# Designing a minibinder against a taro lectin

The target is the bulb-type lectin domain of mannose-specific lectin 2 from Colocasia esculenta.

Target sequence: DNLLFSGQVLYGDGRLTAKNHQLVMQGDCNLVLYGGKYGWQSNTHGNGEHCFLRLNHKGELIIKDDDFRTIWSSSSSSKQGDYVLILQDDGFAVIYGPAIWETSSKRS

Starting binder: MERVRPEEVLALARELYRSLTSRVLAPIVLLVTPDGREIRVAIIVERGETPTIRVFPAVRVIV

Co-folded model of the target and the binder:
């Protein structure tokens, strides 16, 4: 699974996976990309307890601890909408959104 | 990367939906606008109670 939709969270070594790449929200509160040529991390090891990664509906990716204090942020924000974080096969992690077109509609 | 015009998006999405073997498929394409601009988008095709196809433009590279 390589997608994180807005409103969803990762925690406790939850991860996105694409080919040999993994983006892991580690239990030590660090967000780490494995499998890339250079690697990448949020560099937040030990900065909070029970941290979770969330993508909000303004397109910002945020790590918070269990007191909901902001530990790390992508420092991006745009208009209200639906967003998705995609870990791509080329190893880039990219936020897409807001959704500009949708076919889903079913009368019950 | 595949280049797709707006009028081709629905047909491509329906083809992807027919070939969907997992819960979700999210190919990334270049959407070519009528004025010639190219926009990187993800076409998200999801299996579910109400099948969905959604288009998301790229907004921020994290890494």
């Amino acid at each position: 699974d390589n997608l994180l939709f807005s409103g969803q969270v990762l925690y406790g070594d939850g991860r996105l996976t694409a080919k040999n790449h993994q983006l892991v929200m580690q239990g030590d509160c660090n967000l780490v990309l494995y499998g890339g040529k250079y690697g990448w991390q949020s560099n937040t090891h030990g900065n909070g307890e029970h941290c979770f990664l969330r993508l909000n509906h303004k397109g910002e990716l945020i790590i918070k601890d269990d007191d909901f204090r902001t530990i790390w942020s992508s420092s991006s924000s745009s208009k209200q909408g639906d967003y998705v974080l995609i870990l791509q096969d080329d190893g880039f992690a990219v936020i897409y959104g807001p959704a500009i077109w949708e076919t889903s509609s079913k009368r019950s | 990367m595949e280049r797709v015009r707006p009028e081709e998006v629905l047909a491509l999405a329906r083809e992807l939906y027919r070939s969907l073997t997992s819960r979700v498929l999210a190919p990334i394409v270049l959407l070519v606008t009528p004025d010639g601009r190219e926009i990187r988008v993800a076409i998200i095709v999801e299996r579910g109670e109400t099948p969905t196809i959604r288009v998301f433009p790229a907004v921020r590279v994290i890494v």

Every structure and binding outcome here comes from computation, and none has been measured.

## 1. Ile44Val + Glu46Gln + Ile53Thr

With Ile44Val + Glu46Gln + Ile53Thr, predicted binding is far weaker than for the starting design, our first template. In the template, binder Ile44 rests on target Phe5 and Val84, while Glu46 only grazes that Phe5. Binder Ile53 lies against target Trp101 and Thr103 and pairs its backbone with the latter. The candidate cannot be placed reliably on the target. Lost hydrophobic surface is a plausible cause, but the three effects cannot be separated.

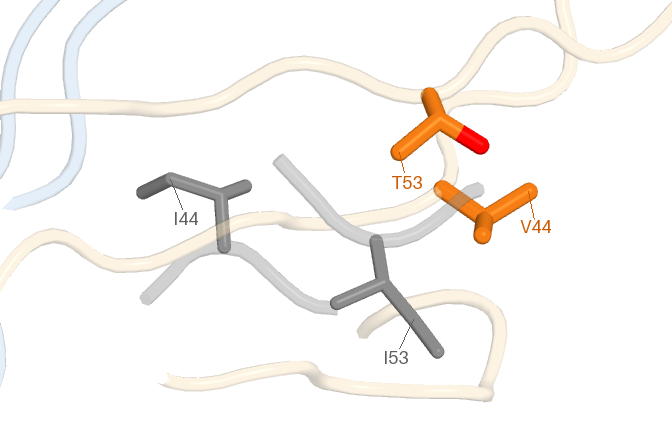
Ile53Thr and Ile44Val, with the old binder laid onto the new pose, old side chains gray and new ones orange; target residues, blue in these close-ups, are too distant to draw. Only one of the repeated predictions is pictured each time, with dashes for its possible hydrogen bonds; the text goes by what most predictions agree on, which may be fewer bonds.

## 2. Arg54Tyr

Arg54Tyr gives a much poorer predicted binder. The arginine, on binder strand 3, contacts target Phe5 and Glu102, whereas the tyrosine candidate has no dependable bound arrangement. A flexible, positive side chain probably suits the acidic neighbour better than a rigid, neutral ring.

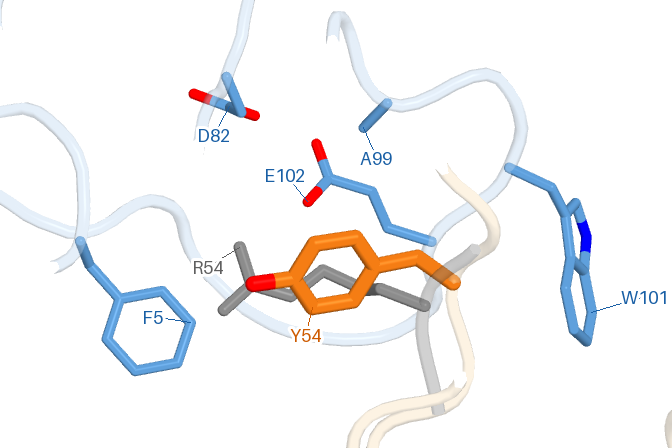
Arg54Tyr with target Phe5, Asp82, Ala99, Trp101 and Glu102.

## 3. Ile53His

Predicted binding is far weaker after Ile53His. The isoleucine's fit against target Trp101 and Thr103 gives way to a complex too uncertain to interpret. Isoleucine is hydrophobic and favors a strand conformation, so a polar imidazole may disturb both the packing and the backbone pairing.

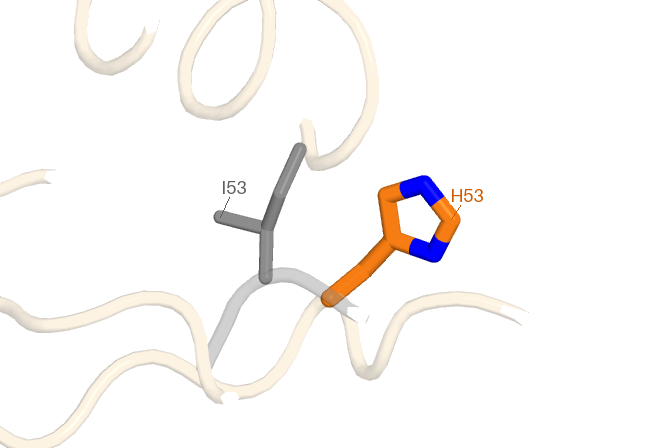
Ile53His, with the old binder overlaid on the new pose and no target residue near enough to draw.

## 4. Val59Lys

Val59Lys makes predicted binding stronger, and this candidate becomes the template. On binder strand 4, valine leans on target Ile95 and shares a backbone hydrogen bond with it. Lysine keeps that bond and trades the packing for a hydrogen bond to target Ser78. Binder Ile62 also gains contact with target Leu61. The gain may come from a longer side chain reaching a polar partner unavailable to valine.

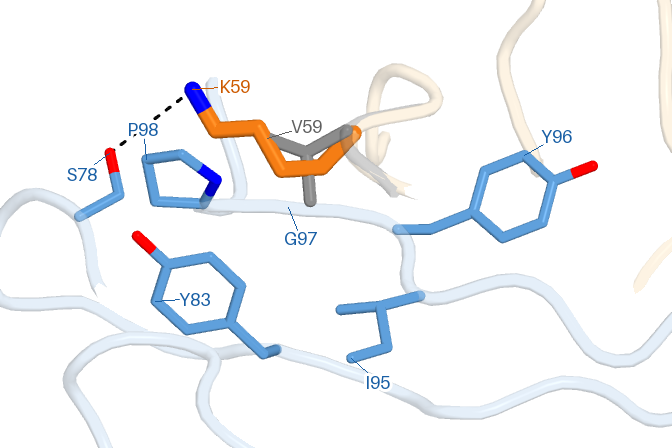
Val59Lys with target Ser78, Tyr83 and Ile95 through Pro98.

## 5. Ile28Tyr + Arg60Leu + Val61Phe

The candidate with Ile28Tyr + Arg60Leu + Val61Phe is a far poorer predicted binder. On binder strand 1, Tyr28 keeps target Gln88 and bonds to the backbone of Asp89, but loses Tyr96. Binder Leu60 touches target Gly59, Ser76 and Ile95, giving up arginine's hydrogen bonds to the Ser74 and Ser75 backbone. Binder Phe61 meets target Val94, as valine does. Packing also loosens at binder positions 44, 53 and 57, so the cost may be spread across the interface.

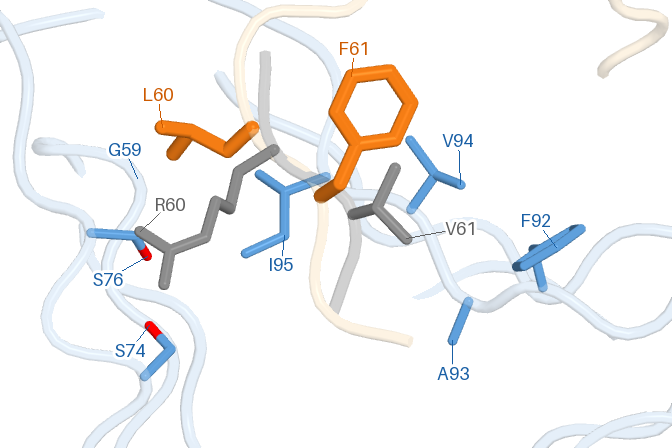
Arg60Leu and Val61Phe with target Gly59, Ser74, Ser76 and Phe92 through Ile95.

## 6. Val24Met

Val24Met leaves predicted binding essentially unchanged and is not kept. This binder loop residue touches target Leu3, and methionine extends to Phe5 too. Other contacts come and go, including the loss of a salt bridge between binder Arg54 and target Asp82, which may offset the added packing.

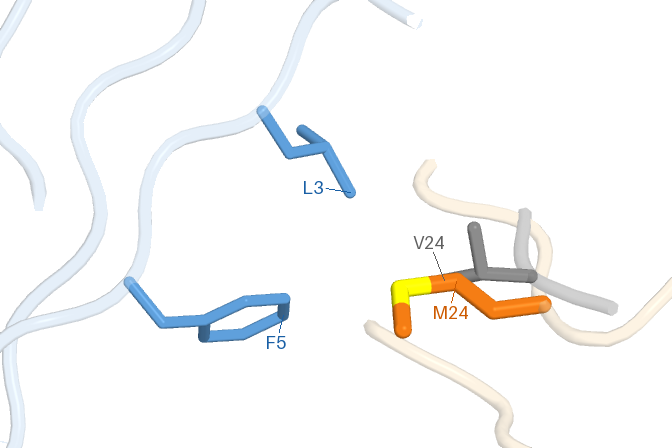
Val24Met with target Leu3 and Phe5.

## 7. Phe56Tyr

Phe56Tyr yields a comparable predicted binder, so the template stands. Either ring, projecting from binder strand 3, sits among target Asp82, Tyr83, Val84, Tyr96, Gly97 and Ala99. The ring appears to do the work, since the added hydroxyl finds no hydrogen bond with the target.

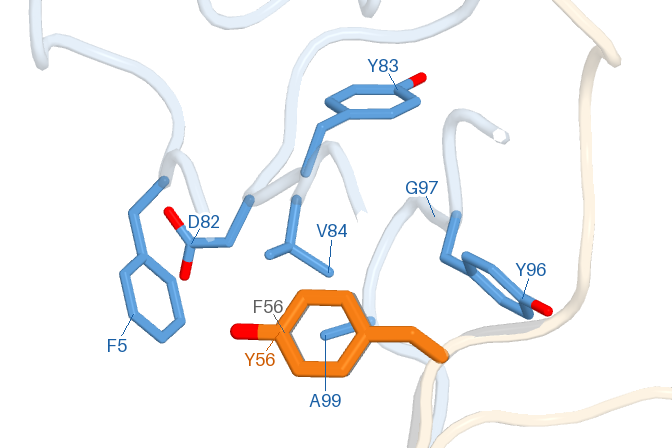
Phe56Tyr with target Phe5, Asp82, Tyr83, Val84, Tyr96, Gly97 and Ala99.

## 8. Val55Gly + Pro57Thr + Ile62Leu

Predicted binding becomes much weaker with Val55Gly + Pro57Thr + Ile62Leu. Each original residue combines packing with backbone hydrogen bonds: binder Val55 pairs with target Ile100 and Trp101, binder Pro57 with target Gly97, and binder Ile62 with target Ala93. No trustworthy complex emerges for the candidate. Glycine is a reasonable suspect because it removes a side chain and loosens a strand, but it is not tested alone.

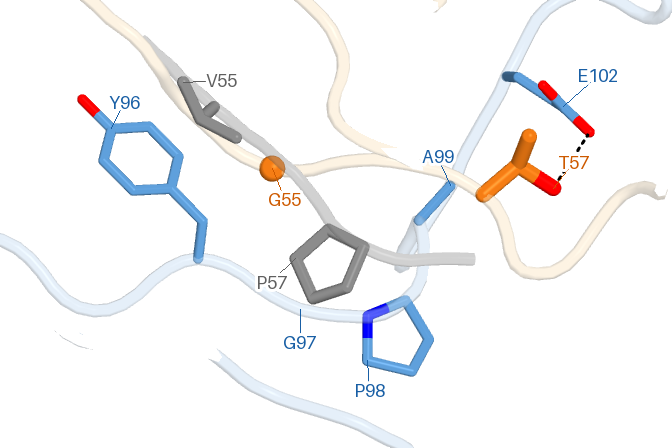
Pro57Thr and Val55Gly, with the old binder overlaid on the new pose, beside target Tyr96 through Ala99 and Glu102.

## 9. Thr52Gln + Ile53Asn + Arg54Ala

Thr52Gln + Ile53Asn + Arg54Ala produces a far poorer predicted binder. In the template, binder Thr52 only brushes target Thr103, but Ile53 sits against it, and binder Arg54 forms the salt bridge to target Asp82. The candidate's placement is uncertain. Removing a hydrophobic side chain and a charge together could explain this, in line with candidates 2 and 3.

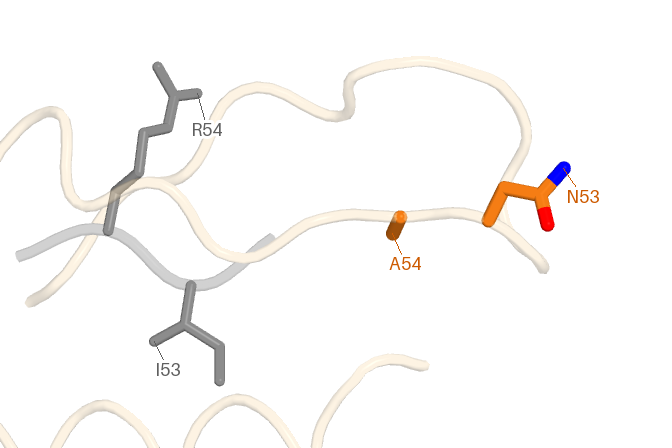
Ile53Asn and Arg54Ala, with the old binder overlaid on the new pose and no target residue within drawing range.

## 10. Val63Ser

With Val63Ser, predicted binding is slightly stronger, and serine joins Lys59 in the template. The binder's terminal valine contacts target Leu33, Trp40 and Ala93. Serine retains only the tryptophan, which binder Ile62 now touches as well. That shift may help, although the contacts do not clearly explain the small gain.

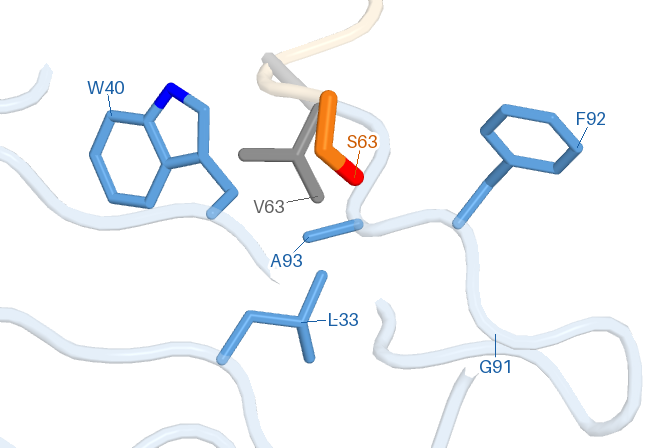
Val63Ser with target Leu33, Trp40, Gly91, Phe92 and Ala93.

## 11. Ala58Phe

Ala58Phe makes predicted binding far weaker. The alanine, between binder strands 3 and 4, nestles against target Tyr96. With phenylalanine, the binder finds no convincing position. There may be too little room for a large ring between two stretches that both pair with the target's backbone.

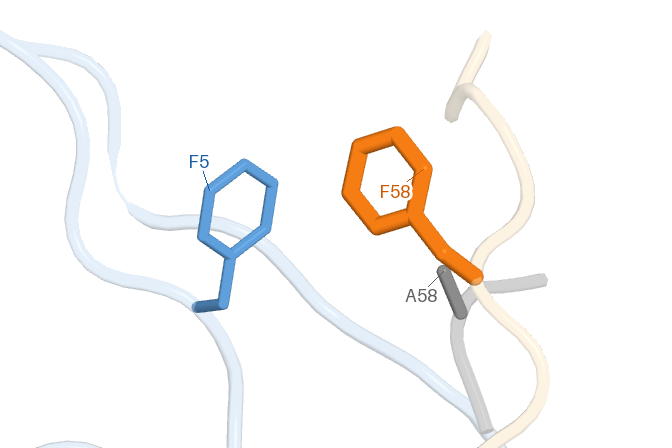
Ala58Phe, with the old binder overlaid on the new pose, beside target Phe5.

## 12. Ile44Val + Lys59Gln + Val61Arg

Ile44Val + Lys59Gln + Val61Arg gives a better predicted binder, and all three substitutions enter the template. On binder strand 2, Val44 keeps target Phe5 but loses Val84. Binder Gln59 preserves the backbone bond to target Ile95 and adds a hydrogen bond to the Gly97 backbone. Binder Arg61 reaches target Phe92 as well as Val94, plausibly using its long aliphatic stem. Val9 and Leu10 in the binder helix also settle against target Trp101.

No single substitution can take the credit. Ile44Val is tolerated in this setting, however, which suggests that candidate 1 suffers mainly from its other changes.

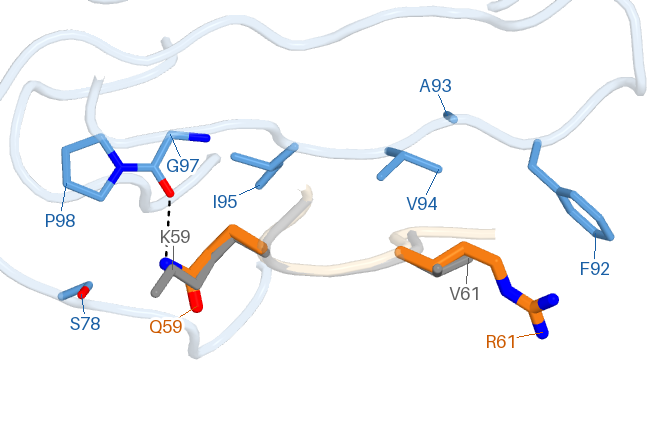
Lys59Gln and Val61Arg with target Ser78, Phe92 through Ile95, Gly97 and Pro98.

## 13. Tyr17Asp

Predicted binding is weaker with Tyr17Asp. This tyrosine in the binder helix only skims target Arg107, and aspartate makes no lasting target contact despite its complementary charge. Binder Gln59 also loses its bond to target Gly97. The effect may be indirect, since aspartate is a poor helix former and could unsettle the binder's fold.

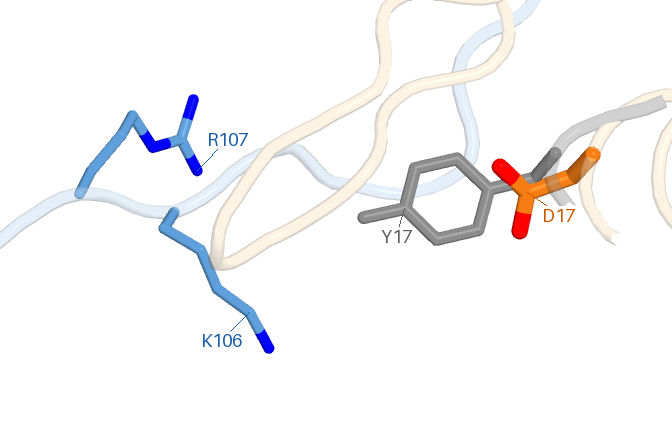
Tyr17Asp with target Lys106 and Arg107.

## 14. Val24Pro + Glu49Asp + Pro57Leu

After Val24Pro + Glu49Asp + Pro57Leu, predicted binding is about the same, and the template stays. Binder Pro24 touches target Phe5 in addition to Leu3, while binder Asp49 loses a backbone hydrogen bond to target Arg107. Binder Leu57 gives up packing on target Gly97 but keeps the backbone bond to it and the contact with Ile100. Proline thus seems dispensable here, though gains and losses may cancel.

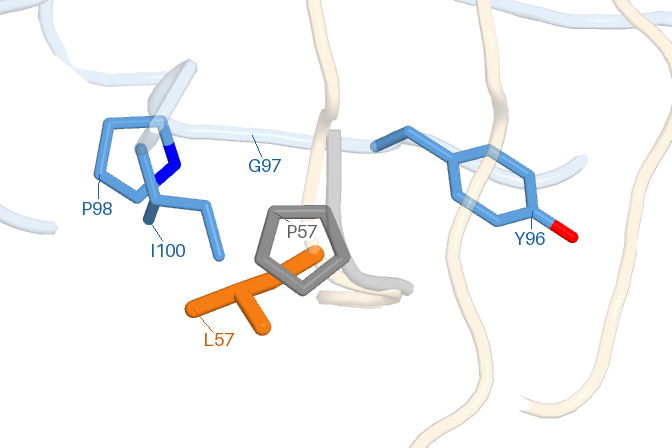
Pro57Leu with target Tyr96, Gly97, Pro98 and Ile100.

## 15. Arg60Phe

Arg60Phe gives a similar predicted binder and is not adopted. Arginine's hydrogen bond to the backbone of target Ser74 disappears, but the ring lies against Ser74, Ser76 and Ile95, and backbone pairing with Ile95 survives. Broader packing may compensate for the polar contact, so a positive charge does not appear essential.

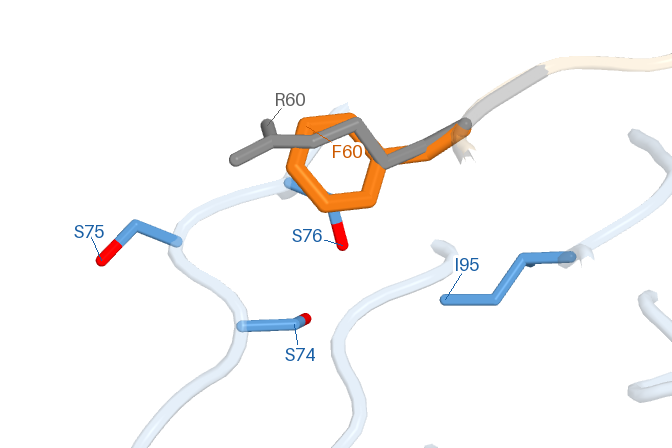
Arg60Phe with target Ser74, Ser75, Ser76 and Ile95.

## 16. Val41Met + Pro57Asn + Arg60Leu

Val41Met + Pro57Asn + Arg60Leu leads to much weaker predicted binding. Binder Val41 scarcely meets target Tyr96, whereas methionine reaches target Ile100. Binder Asn57 keeps the same contacts as leucine in candidate 14. Binder Leu60 retains target Ser76 and the Ile95 backbone bond but loses the Ser74 bond, without phenylalanine's broader packing. Arg60Leu also occurs in candidate 5, which raises suspicion, but neither candidate isolates it.

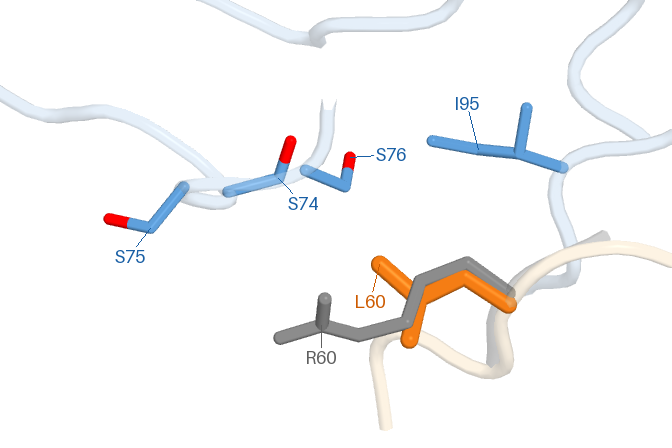
Arg60Leu with target Ser74, Ser75, Ser76 and Ile95.

## 17. Ala58Glu

The Ala58Glu candidate is a far poorer predicted binder. Alanine's contact with target Tyr96 gives way to an unreliable model of the complex. Since an acidic side chain and an aromatic one fare alike here, size is the simplest shared explanation.

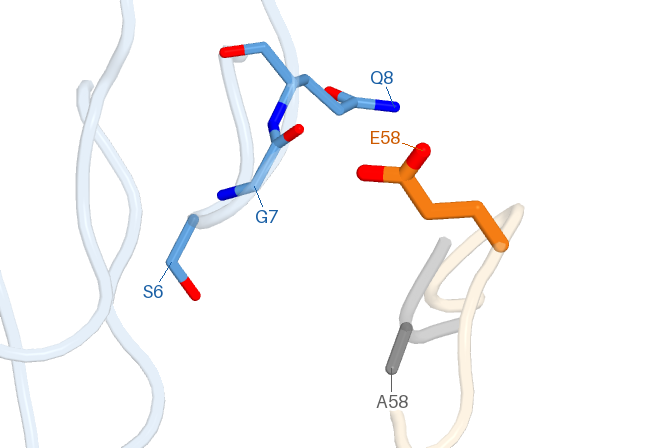
Ala58Glu, with the old binder overlaid on the new pose, beside target Ser6, Gly7 and Gln8.

## 18. Ser63Tyr

Predicted binding hardly moves with Ser63Tyr, so serine remains. In the current template, it touches target Trp40 and bonds to the Ala93 backbone. Tyrosine spreads over target Leu33, Trp40, Phe92 and Ala93 and bonds to the Gly91 backbone instead. Meanwhile, binder Leu10 loses target Trp101 and binder Gln59 loses its bond to target Gly97, perhaps cancelling the local gain.

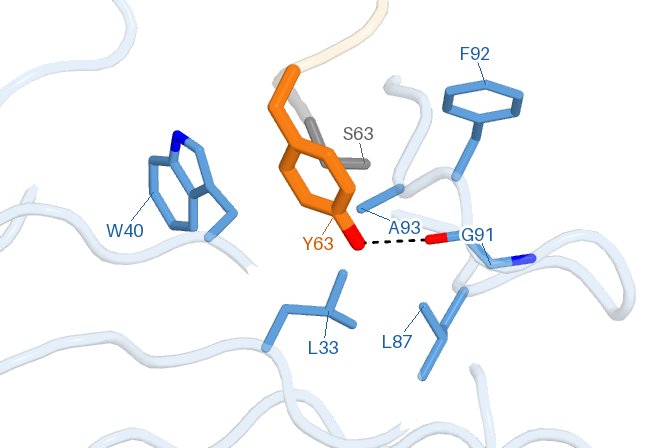
Ser63Tyr with target Leu33, Trp40, Leu87 and Gly91 through Ala93.

## What the predictions favor

The best design is candidate 12, a far better predicted binder than the start. Its net substitutions are Ile44Val + Val59Gln + Val61Arg + Val63Ser.

Final binder: MERVRPEEVLALARELYRSLTSRVLAPIVLLVTPDGREIRVAIVVERGETPTIRVFPAQRRIS

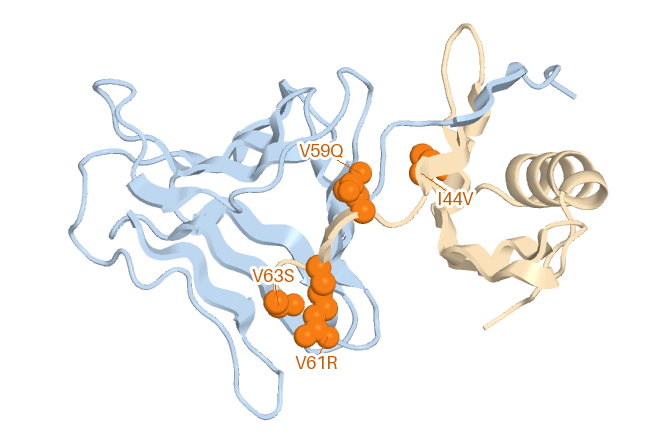
The final complex, with the target pale blue, the binder pale orange and side chains that differ from the start as orange spheres.

The predictions favor an extended binder segment, residues 53 to 62, whose backbone pairs with the target between Ala93 and Thr103. Along it, they favor hydrophobic, strand-forming isoleucine at 53, arginine at 54 near target Asp82 and Glu102, and small alanine at 58 against target Tyr96. Either phenylalanine or tyrosine serves at 56. Binder Val55 and Ile62 supply hydrophobic packing and seem worth keeping, though neither is tested alone. Further nonpolar support comes from binder Val9 and Leu10 on target Trp101, and binder Ile28 and Ala42 on target Tyr96.

The gains in predicted binding involve the binder's C-terminal end: a long polar side chain at 59, arginine at 61 as part of a combined change, and, slightly, serine at 63. Position 60 accepts arginine or phenylalanine, while extra contact at 24 or 63 brings no clear benefit.

The predictions argue against polar replacements at binder position 53, loss of arginine at 54, larger side chains at 58 and aspartate at 17. Glycine at 55 and leucine at 60 also call for caution, although the evidence against them comes only from combined substitutions.